# A minibinder against a Bacillota histidine kinase/HSP90-like ATPase domain

The binder covers a mostly helical surface on its target, a histidine kinase/HSP90-like ATPase domain-containing protein from Bacillota. One stretch of this surface is rich in acidic side chains, while a neighbouring stretch presents methionine, isoleucine and leucine. Two binder helices lie across them.

Target sequence: MDNIVLKIPKKSEYMSTVRLTSSAIVNMSSFNVDEIQDIKVIISEICTFFIKNIEKYTESLEITYEIHKDKVIVEVTDLNEGQLPAINELQNDMSIMIIESLADNYTFDSENKKIIFEKIKK

Starting binder sequence: MTPEQALARELLRVNSDAEVLKGVLRRVAQRVLGRAGSTPEEIEAKIEELHRALDEVIAAMAQ

Folding the sequences together gives this model.
């Protein structure tokens, strides 16, 4: 299991950097093209979700990639003070729908400002 | 703005590659409508609608 950590400024202008870095990291695994694209969209959507929902921007977003033989686990944490809305307040949220649709599993931790997802290789 | 255009705009905020987003929209529609029990024909029709909405949003942004 390899573990890679990316700390990125919490600004929308860095989303292309996040996508490129994520592509480079997961391309080393045997995911197919659609899976790689889904992983990149999920990560971007999570980061954008933090930018919208925690209105502090002085600290970074931290992205942890856990590379396993059969899966990748990605954790995104907002290092700013604050808290996400509870998941039950987000029933019609487009970001959550996208994450839920594309990830194999996800965890939403509103108190710790953390969203974790898993993508299993097919 | 239609719900389909809103979804397309949201995805464009996180990824500007239209071909990637068309694939993503297909997979989202398949999962959401599949869970809802939609027929393959209904799912394909929604996918086409979403792809059109993406093209429209991209065209509007170019102006």
């Amino acid at each position: 299991m390899d573990n890679i950590v990316l700390k990125i400024p919490k600004k929308s202008e860095y989303m292309s950097t996040v996508r490129l870095t994520s592509s480079a990291i997961v391309n080393m695994s045997s995911f197919n093209v659609d899976e790689i694209q889904d992983i990149k969209v999920i990560i971007s959507e999570i980061c954008t979700f933090f930018i919208k929902n925690i209105e502090k921007y002085t600290e970074s977003l931290e992205i942890t990639y856990e590379i396993h033989k059969d899966k990748v686990i990605v954790e995104v944490t907002d290092l700013n003070e604050g808290q996400l809305p509870a998941i039950n307040e987000l029933q019609n949220d487009m970001s959550i729908m996208i994450i839920e649709s594309l990830a194999d599993n996800y965890t939403f931790d509103s108190e710790n400002k953390k969203i974790i997802f898993e993508k299993i290789k097919k | 703005m239609t719900p389909e255009q809103a979804l397309a705009r949201e995805l464009l905020r996180v990824n500007s590659d239209a071909e990637v987003l068309k694939g993503v929209l297909r997979r989202v529609a398949q999962r959401v409508l599949g869970r809802a029990g939609s027929t393959p024909e209904e799912i394909e029709a929604k996918i086409e609608e979403l792809h059109r909405a993406l093209d429209e949003v991209i065209a509007a942004m170019a102006q």

All structures and binding effects described here are computed predictions, not measurements. Each variant is made from the running best, initially the starting binder, and compared with it. Substitutions carry forward only when a variant becomes the new running best.

## Helix 2 and the hydrophobic patch

Changing binder valine 28 to isoleucine gives a variant that scores far above the start and becomes the running best. Both side chains rest against target Ser101 and Leu102, so the extra methyl group probably improves an existing fit. Elsewhere, binder Glu10 gains contact with target Ile98, and binder Arg31 forms a salt bridge with target Asp104.

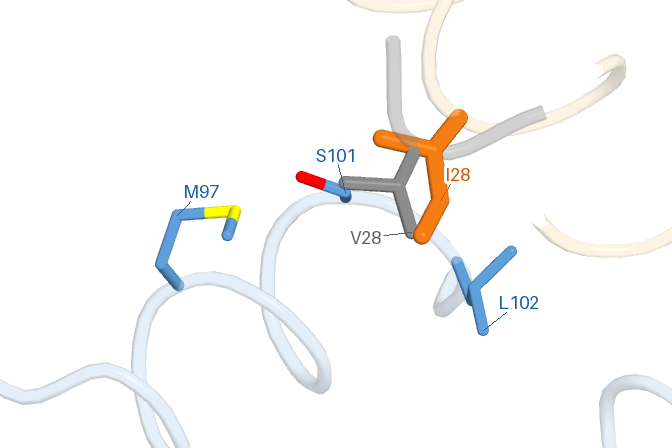
Valine 28 to isoleucine, with the old side chain in gray, the new one in orange, and target Met97, Ser101 and Leu102 in blue. Each close-up shows one of several predicted models, with close polar atoms joined by dashes; the description keeps to bonds found in a majority of the models.

With arginine 27 changed to alanine, the binder scores far below the running best. The arginine forms salt bridges with target Asp34 and Asp38, and alanine has neither the charge nor the reach to replace them. That loss may be why no reliable bound arrangement is predicted.

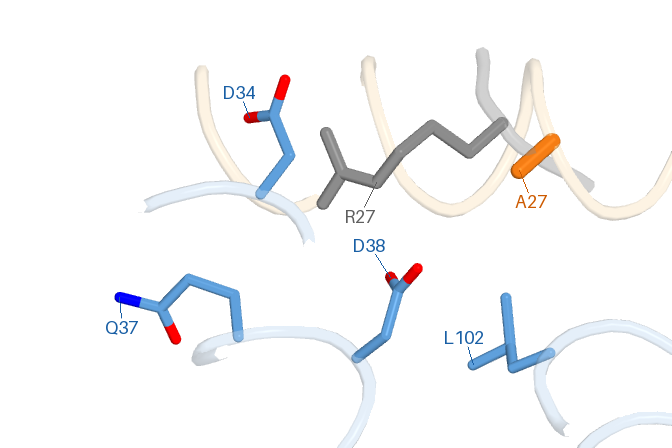
Arginine 27 to alanine, beside target Asp34, Gln37, Asp38 and Leu102.

Shortening leucine 7 to valine scores below the running best. Leucine spans target Met94, Met97 and Ile98, whereas valine reaches only Met94, apparently leaving too much of this hydrophobic patch uncovered.

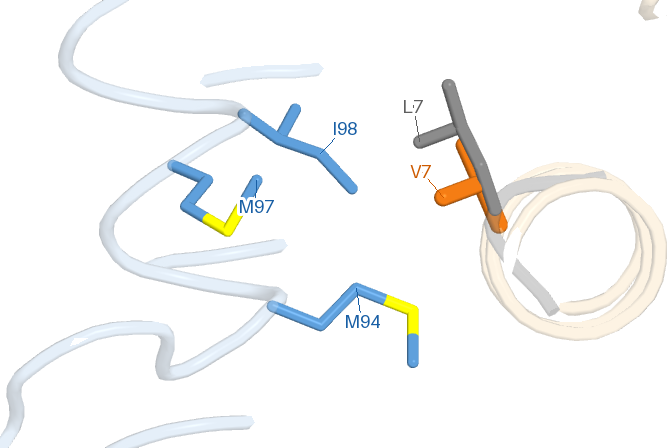
Leucine 7 to valine, with target Met94, Met97 and Ile98.

The substitution of arginine 27 to lysine scores below the running best. Lysine keeps the salt bridge to target Asp38 and touches Leu102 but lets go of Asp34, and binder Ile28 loses its own contact with Leu102. Positive charge alone seems insufficient, since arginine's broad guanidinium group can engage both aspartates.

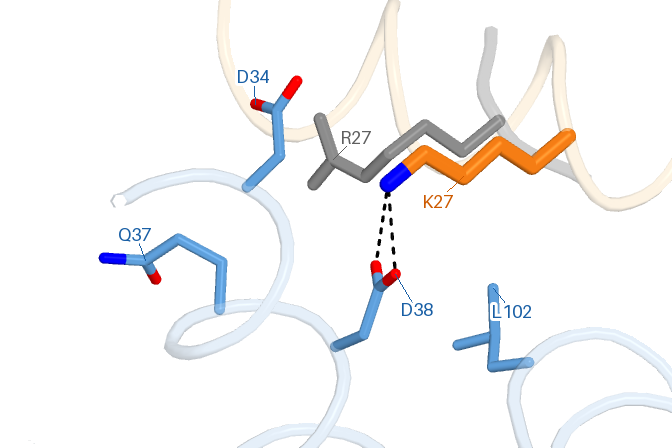
Arginine 27 to lysine, near target Asp34, Asp38 and Leu102.

## The end of helix 1, the loop and the helix 2 edge

A variant taking glutamate 10 to asparagine scores below the running best. It trades a close approach of like charges with target Glu45 for a hydrogen bond, which looks attractive. However, it loses the hydrogen bond to target Ser95 and the packing against Glu45 and Ile98, while retaining Met94. The longer side chain's contacts appear to outweigh its repulsion.

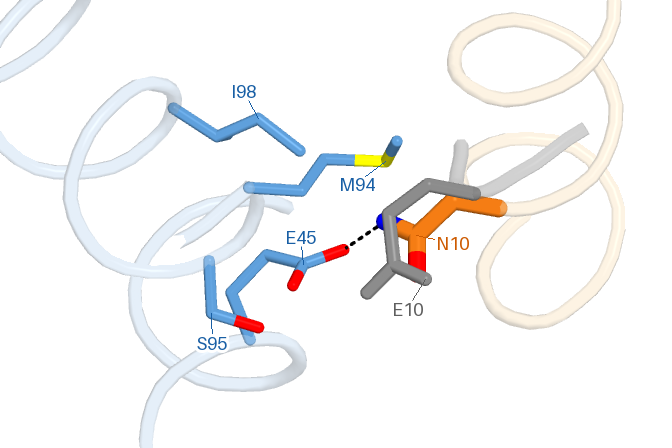
Glutamate 10 to asparagine, among target Glu45, Met94, Ser95 and Ile98.

In the binder's loop, asparagine 15 to tyrosine scores about level with the running best and is not kept. Asparagine has no consistent partner here, while tyrosine lies against target Arg19, Lys40 and Val41 and hydrogen-bonds to Lys40. The contacts do not explain why this brings no benefit.

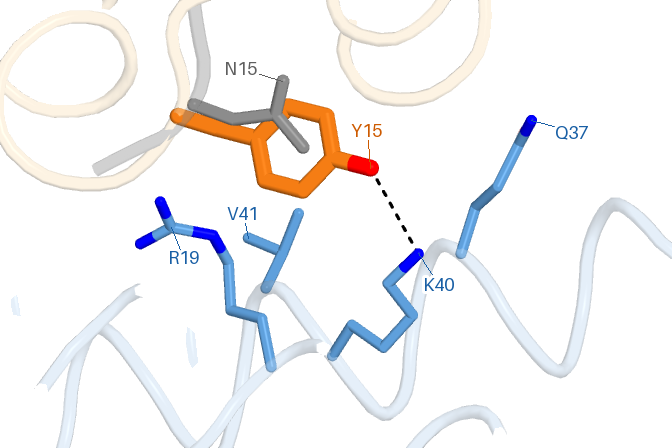
Asparagine 15 to tyrosine, with target Arg19, Gln37, Lys40 and Val41.

Together, valine 14 to asparagine and arginine 31 to aspartate score below the running best. Binder Asn14 adds hydrogen bonds to target Glu45 and Thr48. Binder Asp31 bonds to target Ser101 but lacks arginine's links to the Ala103 backbone and Asp104. Those losses could outweigh the gains, though neither substitution is tested alone.

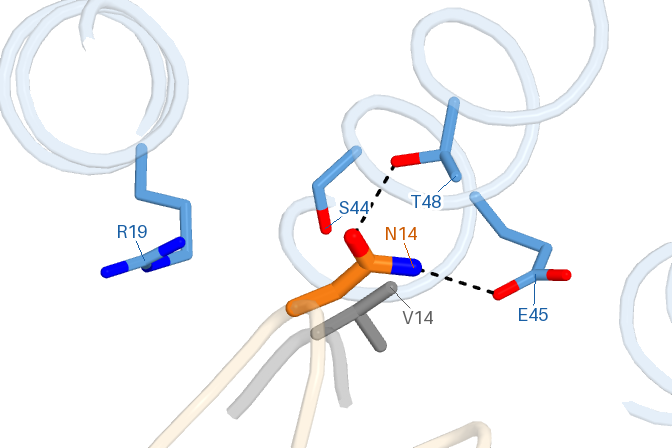
Valine 14 to asparagine, facing target Arg19, Ser44, Glu45 and Thr48.

Pairing alanine 6 to isoleucine with arginine 31 to histidine yields a variant that scores below the running best. Binder Ile6 settles against target Met94, which alanine only grazes. Binder His31 touches target Glu100 and Ser101 without arginine's backbone hydrogen bonds or salt bridge, and binder Leu11 loses target Ile98. The missing polar links are a plausible cause, but the two effects cannot be separated.

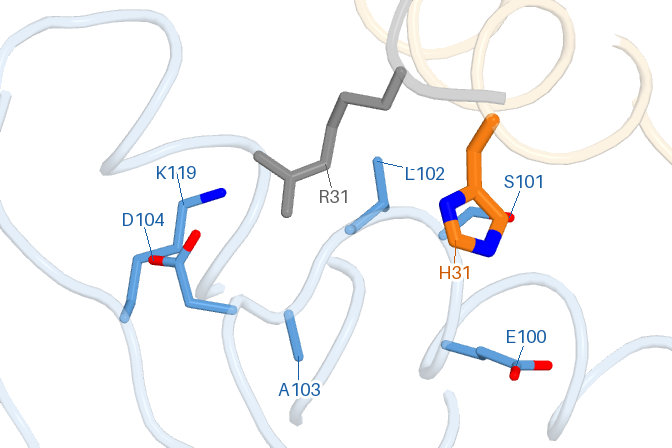
Arginine 31 to histidine, beside target Glu100 through Asp104 and Lys119.

Changing valine 14 to histidine scores far above the running best, and this variant takes its place. Histidine preserves the backbone hydrogen bond to target Arg19 and the packing against Ser44, and adds hydrogen bonds to Ser44 and Glu45. Binder Asn15 also gains a bond to target Gln37. A ring that can both donate and accept hydrogen bonds likely suits this polar site better than valine does.

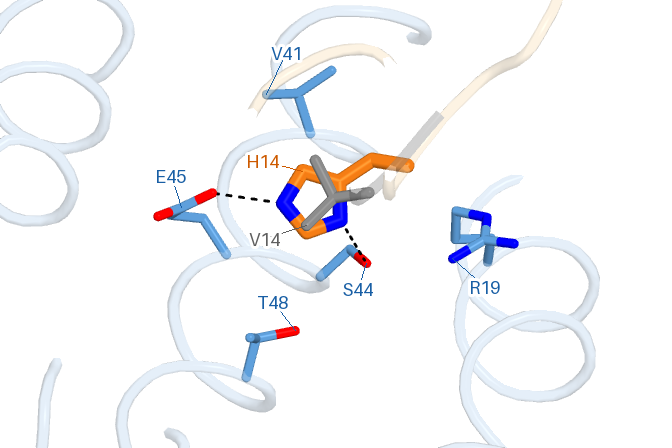
Valine 14 to histidine, among target Arg19, Val41, Ser44, Glu45 and Thr48.

The combination of glutamate 10 to asparagine and arginine 31 to leucine scores far below the new running best. The binder cannot be placed on the target with confidence. Asn10 is unfavorable on its own in the earlier background, and leucine's side chain cannot reproduce arginine's hydrogen bonds to the target backbone at Ser101 and Ala103, so both may contribute.

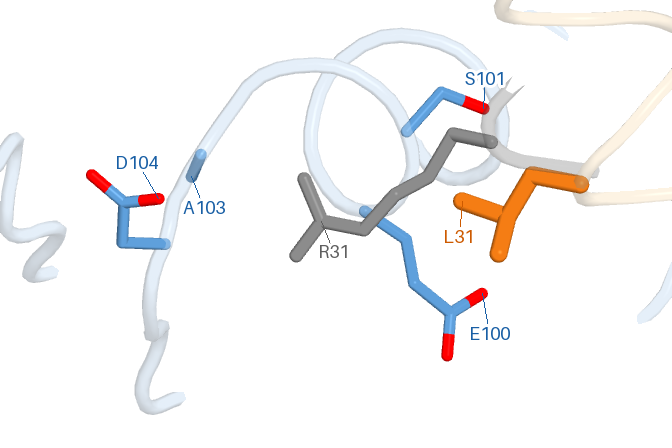
Arginine 31 to leucine, near target Glu100, Ser101, Ala103 and Asp104.

## The hydrophobic centre and its acidic border

With leucine 7 changed to tyrosine and valine 24 to lysine, the binder scores far below the running best. No dependable complex emerges. The original residues cover nonpolar surface, binder Leu7 on the target's methionine patch and binder Val24 on target Leu102. A bulky ring or a buried charge could each disrupt that fit.

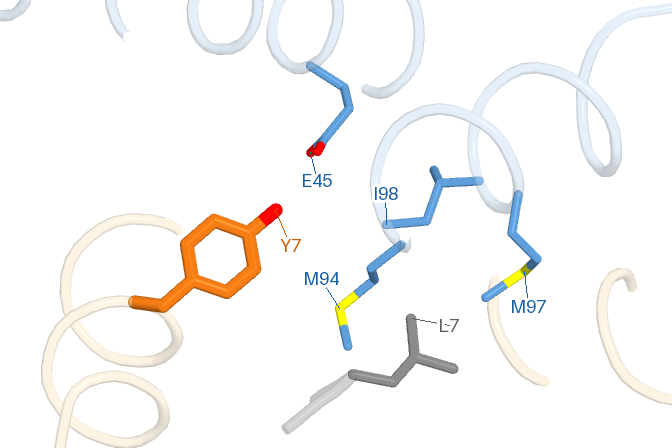
Leucine 7 to tyrosine, overlaid on the earlier design's pose, with target Glu45, Met94, Met97 and Ile98.

Glutamate 10 to histidine scores below the running best. Histidine still lies against target Glu45 and Met94 and now hydrogen-bonds to Glu45. The cost may arise elsewhere: binder Val24 shifts from target Leu102 to Val41, and binder Asn15 loses target Gln37. As with asparagine, relieving the repulsion is not enough.

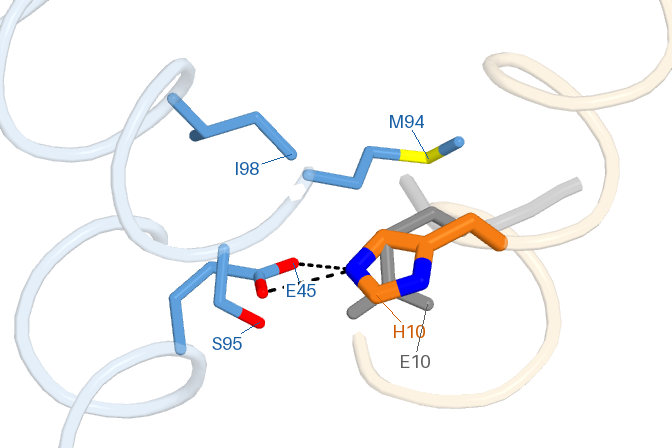
Glutamate 10 to histidine, with target Glu45, Met94, Ser95 and Ile98.

Reducing valine 24 to glycine scores far below the running best and leaves the binder's placement uncertain. Glycine removes the side chain that meets target Leu102 and also tends to destabilize helices, so either effect could be responsible.

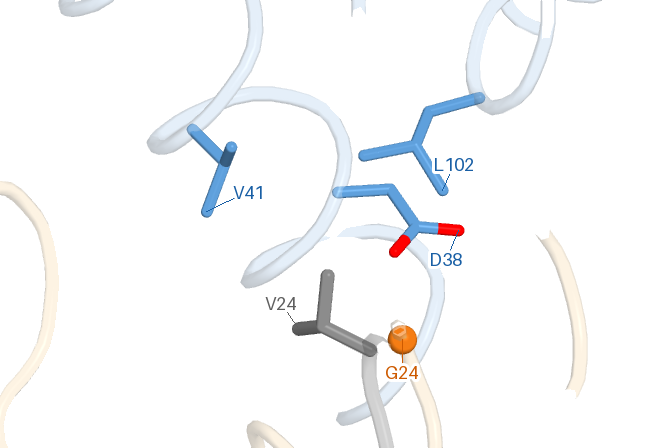
Valine 24 to glycine, near target Asp38, Val41 and Leu102.

A variant carrying isoleucine 28 to leucine and arginine 35 to tyrosine scores far below the running best, with no trustworthy bound structure. In the running best, binder Ile28 sits against target Ser101 and Leu102, while binder Arg35 only brushes target Glu100. Leucine's different branching may fit poorly, but an effect of the tyrosine cannot be excluded.

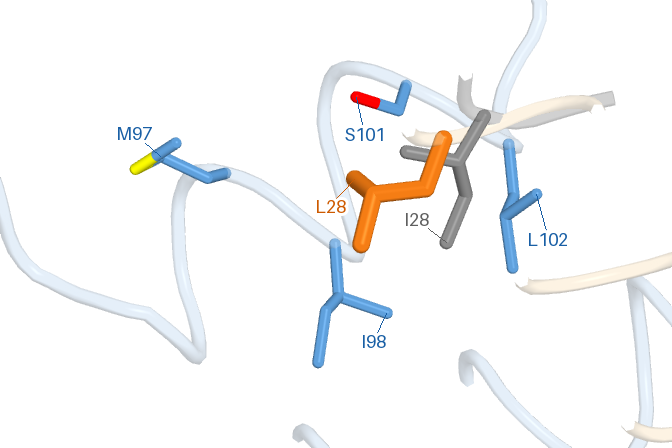
Isoleucine 28 to leucine, beside target Met97, Ile98, Ser101 and Leu102.

Alanine 6 to methionine, made alongside arginine 27 to leucine, scores far below the running best. The prediction finds no convincing arrangement. Leucine cannot form salt bridges with target Asp34 and Asp38, which fits the earlier results at binder position 27, though methionine's share is unknown.

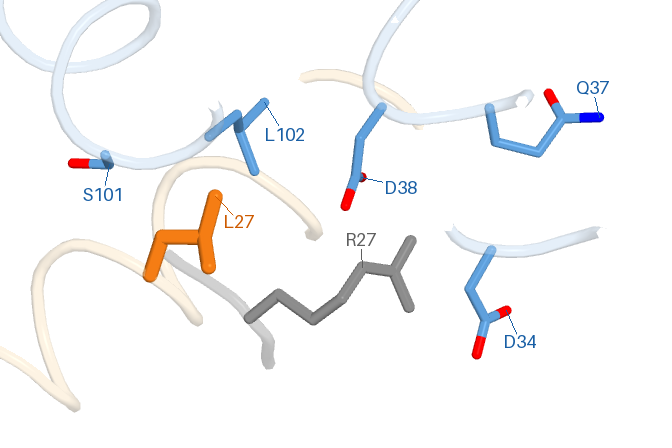
Arginine 27 to leucine, overlaid on the earlier design's pose, with target Asp34, Asp38 and Leu102.

On its own, leucine 7 to tyrosine scores far below the running best. The complex is again poorly defined, so this substitution is damaging even without lysine at binder position 24. The target's Met94, Met97 and Ile98 seem to need more reach than valine offers, yet accommodate a large, polar-tipped ring badly.

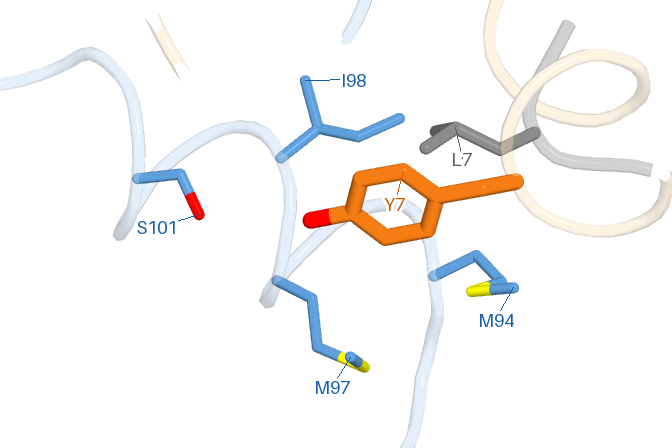
Leucine 7 to tyrosine, with target Met94, Met97, Ile98 and Ser101.

## The rim and the aspartate pair

Combining alanine 6 to valine with arginine 35 to lysine scores below the running best. Binder Val6 makes fuller contact with target Met94, while binder Lys35 loses arginine's glancing contact with target Glu100. These small changes offer no clear explanation.

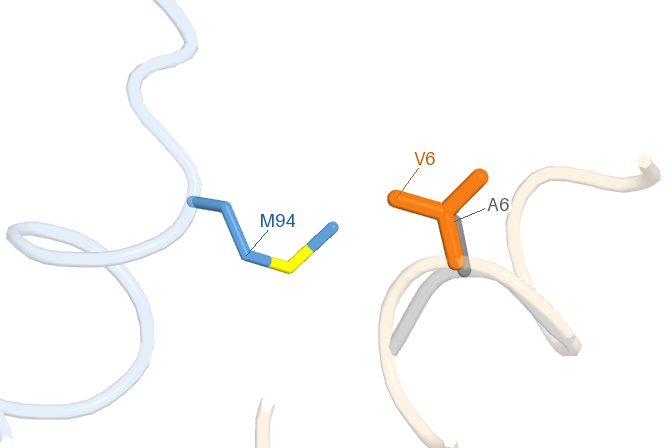
Alanine 6 to valine, next to target Met94.

The variant with arginine 13 changed to glutamine and arginine 35 to aspartate scores above the running best and replaces it. Binder Gln13, like the arginine before it, only skims target Arg19 and Thr48, and binder Asp35 has no lasting target contact. Binder Arg31 gains a hydrogen bond to the backbone of target Glu100. The benefit may be indirect, through charge balance or positioning, and cannot be assigned to either substitution.

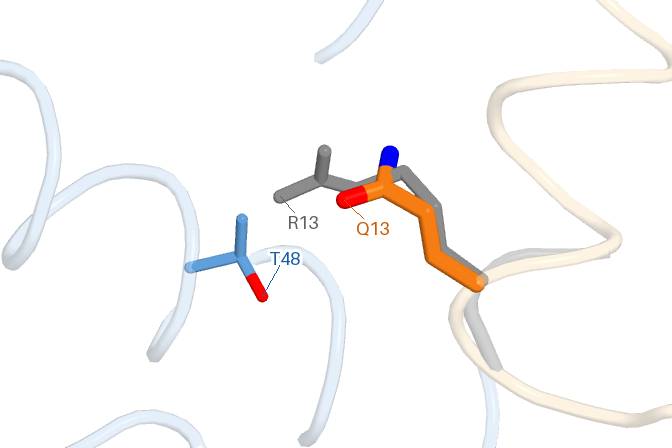
Arginine 13 to glutamine, next to target Thr48.

Alanine 6 to aspartate plus arginine 27 to alanine scores far below the running best, and no clear binding mode is predicted. Removing the salt bridges to target Asp34 and Asp38 is probably sufficient, given the earlier result for alanine alone. A charge beside target Met94 may add to the cost.

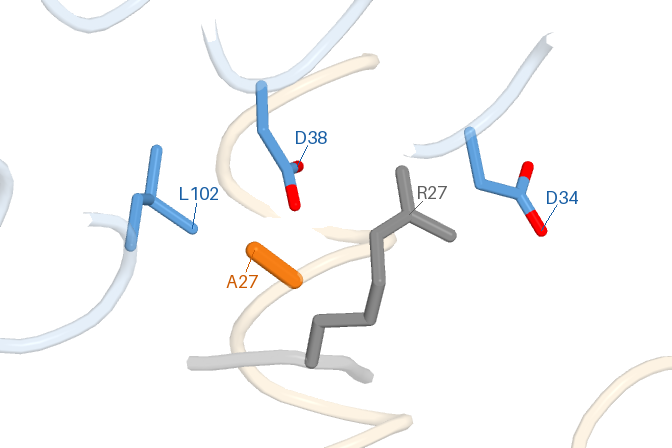
Arginine 27 to alanine, facing target Asp34, Asp38 and Leu102.

## The whole interface

The best design carries valine 28 to isoleucine, valine 14 to histidine, arginine 13 to glutamine and arginine 35 to aspartate. It scores far above the start, and its interface is predicted with confidence.

Final binder sequence: MTPEQALARELLQHNSDAEVLKGVLRRIAQRVLGDAGSTPEEIEAKIEELHRALDEVIAAMAQ

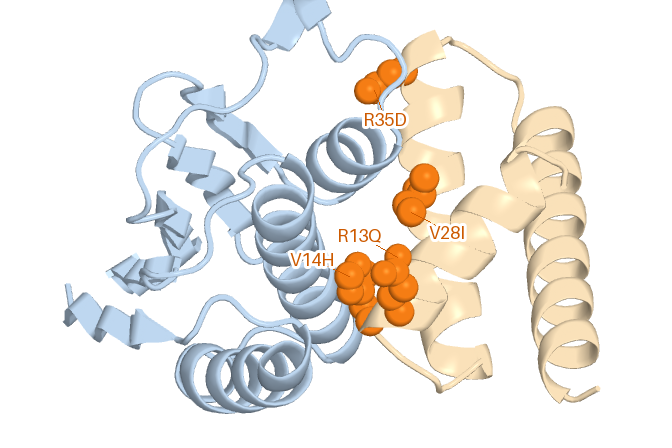
The final complex, with the target in pale blue, the binder in pale orange and side chains that differ from the start as orange spheres.

The predictions favor closely fitted aliphatic side chains at the centre: binder Leu7 across target Met94, Met97 and Ile98, and binder Val24 and Ile28 against target Leu102. Around these, they favor binder Arg27 bridging target Asp34 and Asp38, and binder His14 hydrogen-bonding to target Ser44 and Glu45. Binder Glu10 is preferred to both alternatives despite its acidic neighbour. Binder Arg31, which bonds to the target backbone, also appears worth keeping, although it is only replaced in paired substitutions.

The predictions argue against shrinking binder positions 7 or 24, placing tyrosine at 7, or replacing Arg27, even with lysine. Added contacts at binder positions 6 and 15 come with no predicted gain in binding in the variants tried.